User: How can a small binder grip a surface made mostly of prolines, aromatic rings and aliphatic side chains? The target is the bacterial epoxide hydrolase EphG.

Target: MSADTPLAIAQSFLKAMEPLDYDTALKLVAPDCTYINPPPIGAVTGPAGIRAVLEPFFAPTLENEFRILRAAVSGDVVCLERLDRHKLADKWVELPVTGIFEIHDGLITYWRDYFDAATILNQWPRG

Starting minibinder: MSVQDMTEEELRALADRIRGSNPTLYGMLLAVLADGDEDLERRIADADDDELAEMFEEKLAEIRAARAQ

Modelled complex:
């Protein structure tokens, strides 16, 4: 296969996570990848660290839609403005996210998301 | 409705809903309620489920007291 661009790698990672396919998604992640979220999550390392963050968060989620609104690429750095949509049993909840990815040798080595946690909490089912 | 405007009863209902099903989101709820309290944010990052529940009760008591003013 011809070399995938940094954008294509980031898109493939998100696409794999739509059906919660951790095995496929995490093959695109470097062992030393830094994954950063706003507090209290903070920074974790590598595929195991990423899984430890995502699995609890997506535990009630049936599927995701990671809708890319805008993309900007500068060398190995990919910036994606997204609307992340998560299907819960009764409804979809939505979170605007801006993410920065950095890709080296076909693997994600840096992933940082910026978002407002109150936005998704305000939508979360209460009972 | 914004988390910041929820009653104590509404906050308990939300917390009860997510504590068992989404531990990451439970921590995030506490961080939103912490509203920039760096000491509380550090405690949240290192807390187990029981510690998070204790922090939640502490925060509700603070909110209750502040609203009584």
């Amino acid at each position: 296969m011809s070399a995938d661009t940094p954008l294509a790698i980031a898109q493939s990672f998100l696409k794999a996570m739509e059906p919660l396919d951790y095995d496929t998604a995490l093959k695109l992640v470097a062992p030393d990848c830094t994954y950063i979220n706003p507090p209290p999550i903070g920074a974790v390392t590598g595929p195991a660290g990423i899984r430890a963050v995502l699995e609890p968060f997506f535990a009630p989620t049936l599927e995701n839609e990671f809708r890319i609104l805008r993309a900007a690429v500068s060398g190995d750095v990919v910036c994606l403005e997204r609307l992340d949509r998560h299907k819960l049993a009764d409804k979809w909840v939505e979170l605007p996210v801006t993410g920065i990815f950095e890709i080296h040798d076909g693997l994600i080595t840096y992933w940082r998301d910026y978002f407002d946690a109150a936005t998704i909490l305000n939508q979360w089912p209460r009972g | 409705m914004s988390v910041q405007d929820m009653t104590e009863e509404e906050l308990r209902a939300l917390a009860d809903r997510i504590r068992g099903s989404n531990p990451t989101l439970y921590g995030m709820l506490l961080a939103v309620l912490a509203d920039g309290d760096e000491d509380l944010e550090r405690r949240i990052a290192d807390a187990d489920d029981d510690e998070l529940a204790e922090m939640f009760e502490e925060k509700l008591a603070e909110i209750r007291a502040a609203r009584a003013q």

Reply: Such a site offers few polar side chains, so recognition leans on nonpolar shape matching and backbone hydrogen bonds. Here it includes the target's P39 to I41, P56 to P60, and F115 to G127. All structures and outcomes that follow are model predictions, not assay measurements. Each variant is compared with the parent, the best design so far.

User: Binder R17, in helix 1, lies against target P125. What does R17L do?

Reply: It is computed to be neutral, so the parent stays. Leucine rests on target R126 instead, and binder M28 loses target I41. Arginine seems dispensable here.

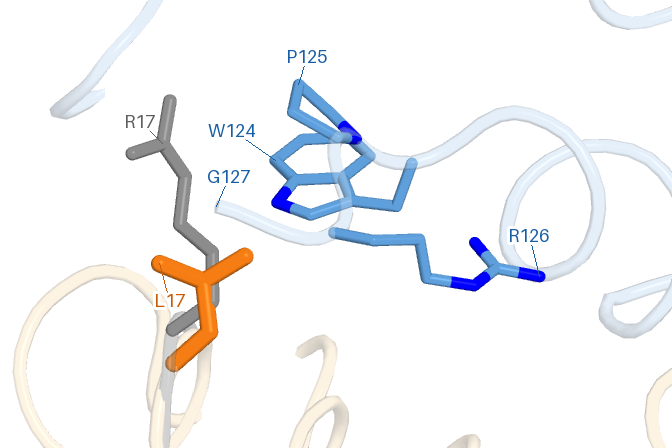
Close-up of R17L with target W124 to G127, showing the old side chain in gray, the new in orange and the target in blue. Dashes in these pictures mark polar contacts in a single prediction; some don't hold up in repeat predictions, and the text doesn't count them.

User: And M1L, where the binder's loop grazes target N122 and R126?

Reply: The score shows no real change. Leucine makes a backbone hydrogen bond to N122, which needs no particular side chain.

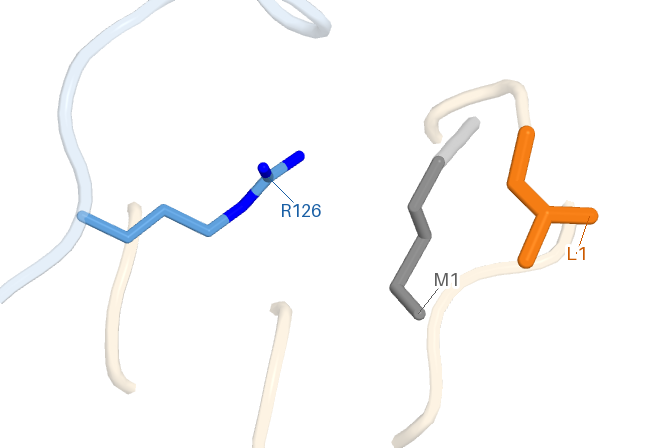
Close-up of M1L with target R126.

User: Binder N22, just before helix 2, touches target F57 and hydrogen bonds to its backbone. What about N22H?

Reply: This variant is superior by the score and becomes the parent. Histidine keeps both interactions and adds target P60 and W124, though binder M28 loses target I41. Its ring probably supplies packing surface while still serving as a polar partner.

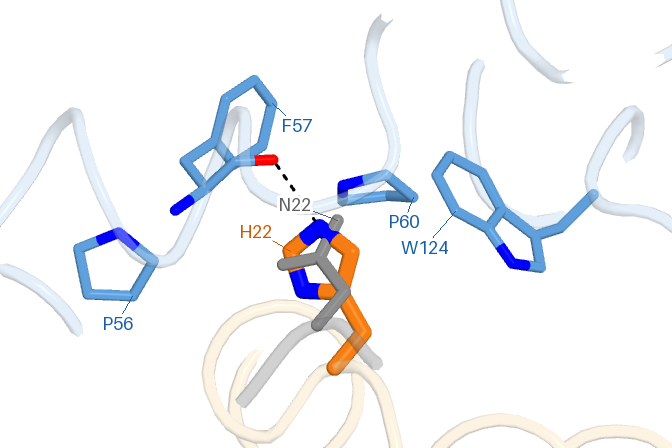
Close-up of N22H with target P56, F57, P60 and W124.

User: Binder T24, in helix 2, sits against target I41 and F57. How does T24R fare?

Reply: It is expected to hurt badly, and no reliable binding mode emerges. A long, charged side chain probably fits poorly between these nonpolar residues.

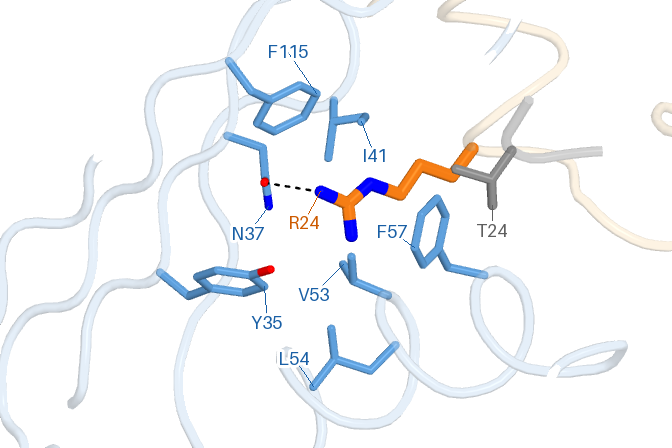
Close-up of T24R with target residues including I41, F57 and F115.

User: And T24Y, at that same contact?

Reply: Tyrosine is far inferior by the score, again leaving the binder's placement uncertain. Since an uncharged ring also fails, limited room is the likelier shared cause.

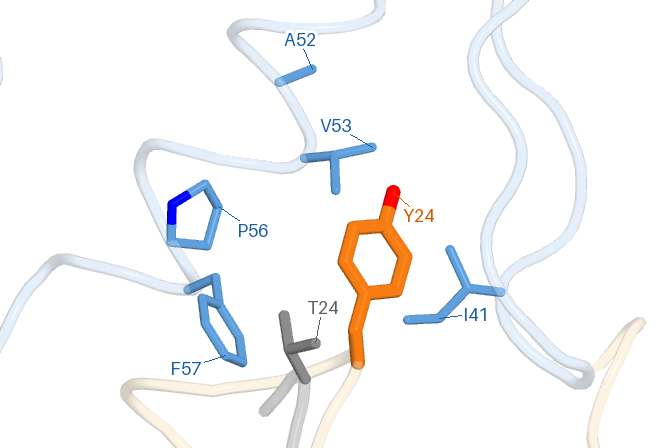
Close-up of T24Y with target I41, A52, V53, P56 and F57.

User: Binder E41, in helix 3, touches target P39. What comes of E41I?

Reply: The replacement is computed to be strongly unfavorable. The binder docks differently, with the isoleucine against target A52. Swapping an acid for a greasy side chain may encourage a competing arrangement.

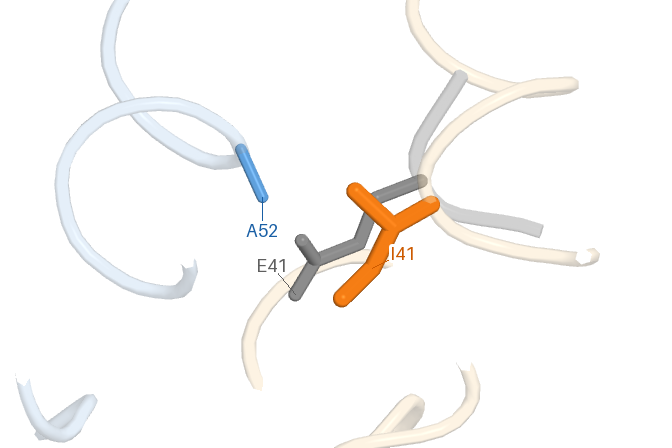
Close-up of E41I in the superimposed designs, with target A52.

User: Binder Y26, in helix 2, has no consistent target contact. What happens with Y26K?

Reply: The variant scores far below the parent, with no dependable docking geometry. Target contacts don't explain this; the ring may support the binder's own fold.

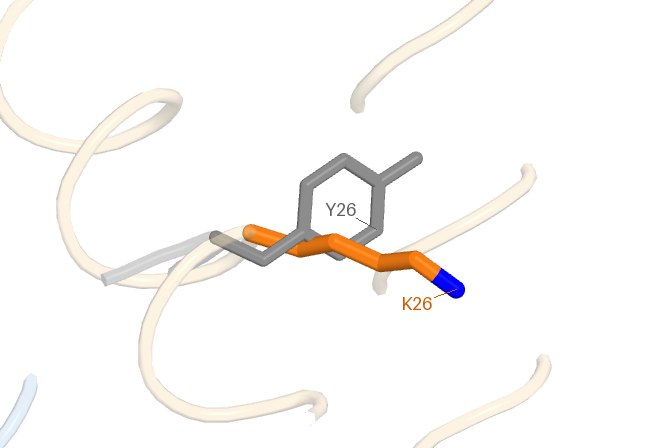
Close-up of Y26K, with no target residue near enough to draw.

User: Binder V3, in the opening loop, touches target A118 and L121 and makes a backbone hydrogen bond to N122. What about V3I?

Reply: It is expected neither to help nor to hurt. Isoleucine keeps all these interactions, as suits a similar branched side chain.

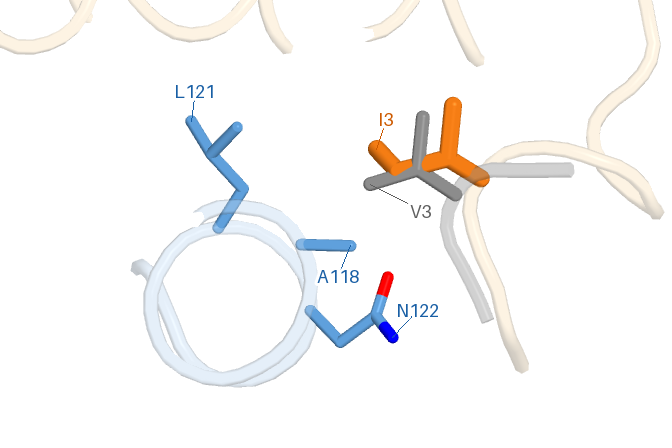
Close-up of V3I with target A118, L121 and N122.

User: And A45Q, where the binder's helix 3 brushes target P40?

Reply: The computed effect is negligible. Glutamine only skims target P40 and I41, suggesting a peripheral position. Elsewhere, binder L14 gains target R126 while binder M28 loses target F115.

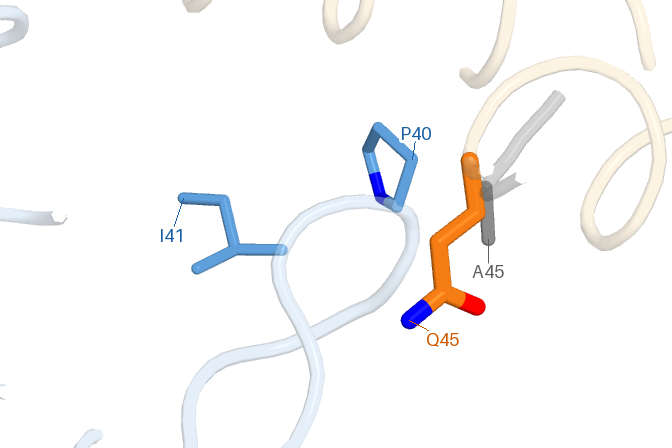
Close-up of A45Q with target P40 and I41.

User: Binder L14, in helix 1, rests on target L121 and W124. What does L14F do?

Reply: It is computed to be favorable, so the parent now carries N22H+L14F. Phenylalanine keeps both partners and adds target R126, whose backbone now bonds to binder R17; binder M1 also gains a backbone bond to R126. Binder R17, I18 and M28 lose packing against target P125, W124 and F115, respectively. The broader ring plausibly seats the target's tail better.

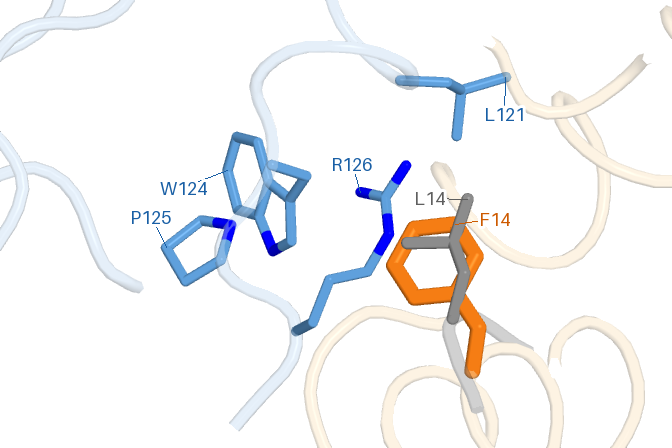
Close-up of L14F with target L121, W124, P125 and R126.

User: Binder V3 now touches target L121, with its backbone bond to N122. How about V3Y?

Reply: Tyrosine is inferior by the score. The bond survives but the L121 contact disappears, suggesting the ring cannot tuck in where valine and isoleucine do.

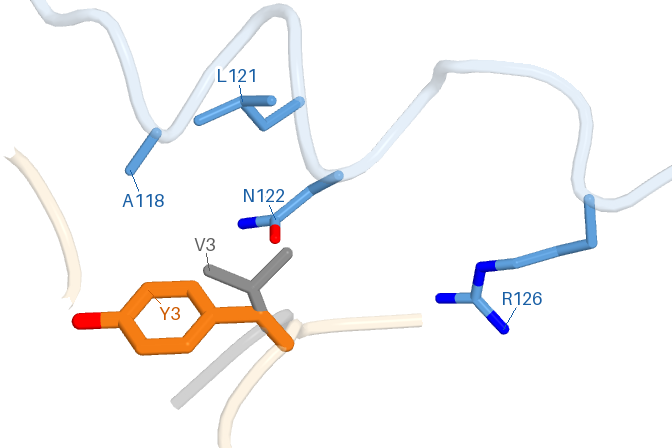
Close-up of V3Y with target A118, L121, N122 and R126.

User: Binder I18, in helix 1, only grazes target W124. What follows from I18Y?

Reply: A large loss is predicted: the replacement is strongly unfavorable. Yet tyrosine meets target W124 and P125 and bonds to the P125 backbone, while binder M28 gains target L121. These contacts don't explain the loss, though the bulk might disturb the binder's own packing.

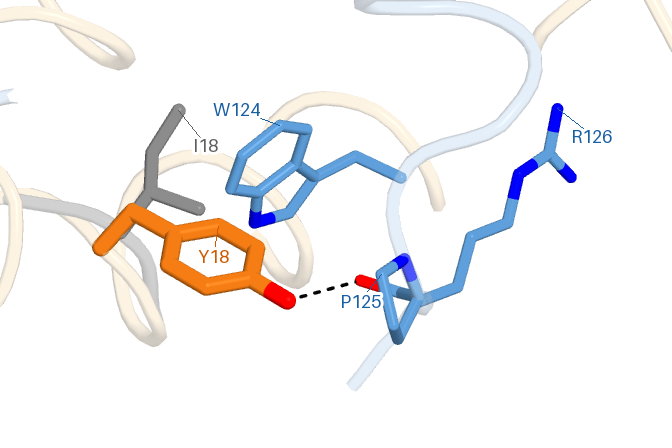
Close-up of I18Y with target W124, P125 and R126.

User: And M28Y, where the binder's helix 2 contacts target A117?

Reply: It is expected to hurt. Tyrosine spreads over target P39, P40, I41, F115 and A117, but binder T24 loses target I41. The ring may win its contacts by displacing that neighbor.

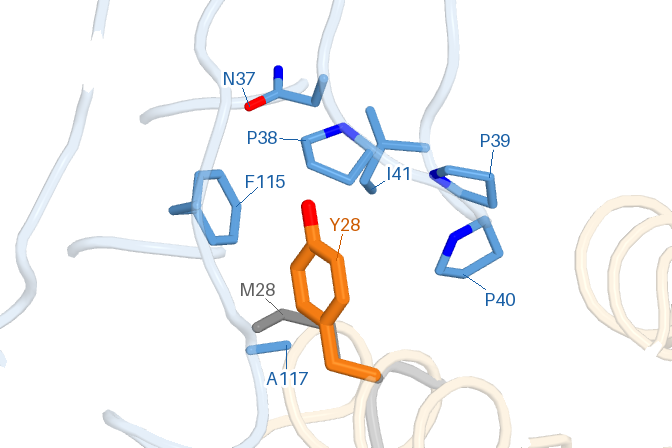
Close-up of M28Y with target N37 to I41, F115 and A117.

User: Binder L25, in helix 2, lies on target L121 and W124. What about L25M?

Reply: Variant and parent are about level by the score. Methionine retains both partners and reaches target I120, so either nonpolar chain seems adequate.

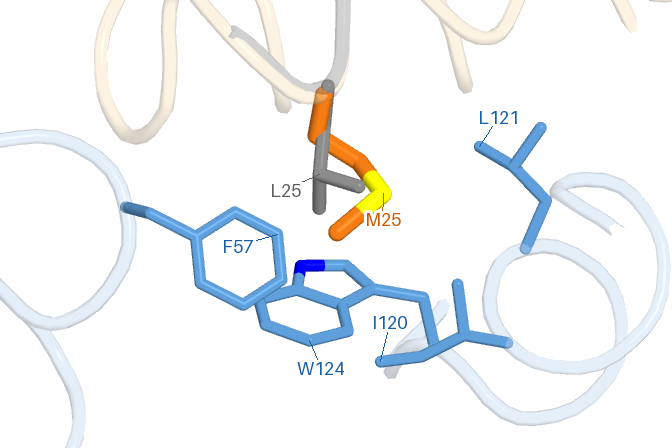
Close-up of L25M with target F57, I120, L121 and W124.

User: Binder R17 now touches target R126 and G127 and bonds to the R126 backbone. How does R17S fare?

Reply: Serine is expected to help, and it joins the parent. It merely brushes G127, so contacts don't explain the gain. Leucine also removed the charge, without benefit, so small size may matter, although that variant had a different parent.

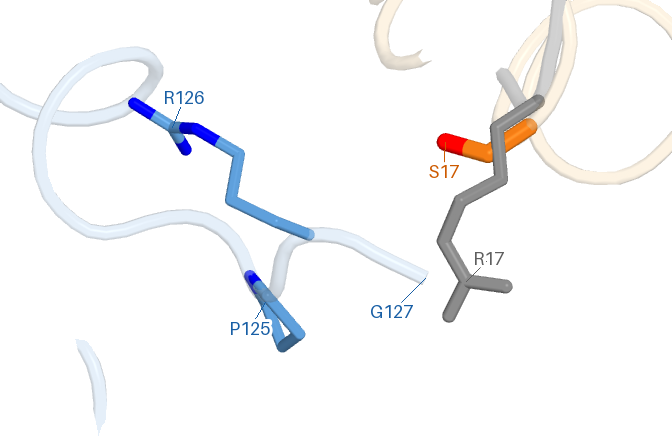
Close-up of R17S with target P125, R126 and G127.

User: Binder L29, in helix 2, touches target L121. And L29A?

Reply: The result is far inferior by the score. Alanine still reaches L121, but probably leaves a gap in the nonpolar packing at the interface or within the binder.

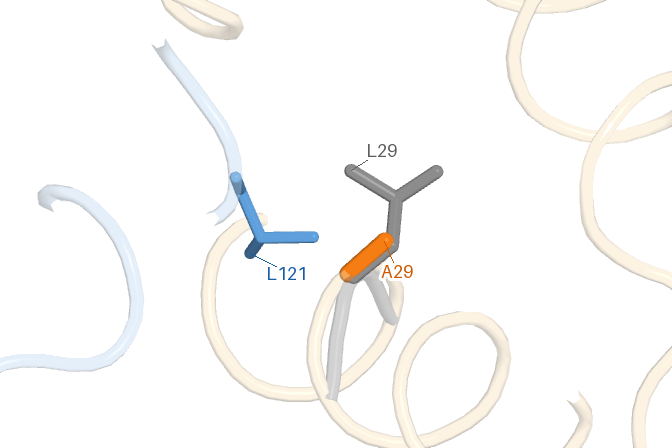
Close-up of L29A with target L121.

User: What does V3I do in this parent, where valine retains its target L121 contact and backbone bond to N122?

Reply: Again it is computed to be neutral. Both interactions persist, so the extra carbon appears to add little.

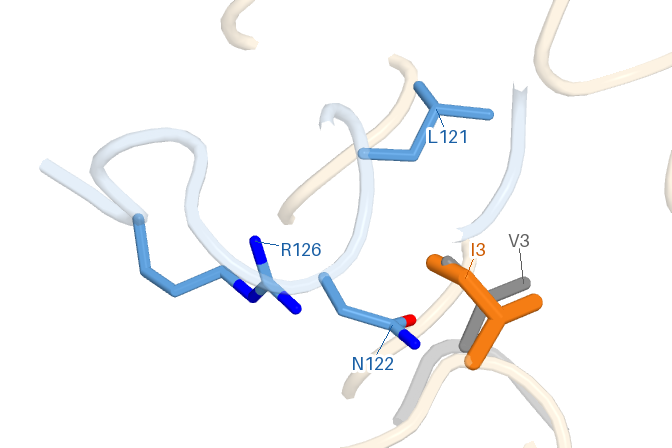
Close-up of V3I with target L121, N122 and R126.

User: Which design comes out best?

Reply: The one carrying L14F+R17S+N22H. It is far superior to the start by the score, and its interface is predicted with confidence.

Final binder: MSVQDMTEEELRAFADSIRGSHPTLYGMLLAVLADGDEDLERRIADADDDELAEMFEEKLAEIRAARAQ

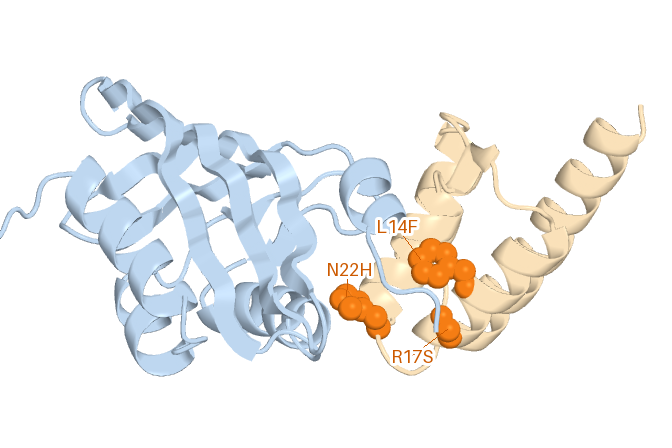
The final complex, with the target pale blue, the binder pale orange and the changed side chains as orange spheres.

User: So what does this target want from a binder?

Reply: The predictions favor nonpolar cover for target L121 and W124: phenylalanine at binder position 14, leucine or methionine at 25, leucine at 29, and valine or isoleucine at 3. Binder M28 and V32 cover target A117, while A31, I44 and A45 meet target P40, though several of these positions are untested. Histidine suits binder position 22, combining ring packing with a bond to the target's F57 backbone. Compact side chains are favored at binder positions 24 (threonine) and 17 (serine).

The predictions argue against bulk at binder position 24, tyrosine at 3, 18 or 28, and shrinking L29. They also favor keeping binder Y26 and E41, despite their sparse contact with the target. Added contacts alone do not make a better design here.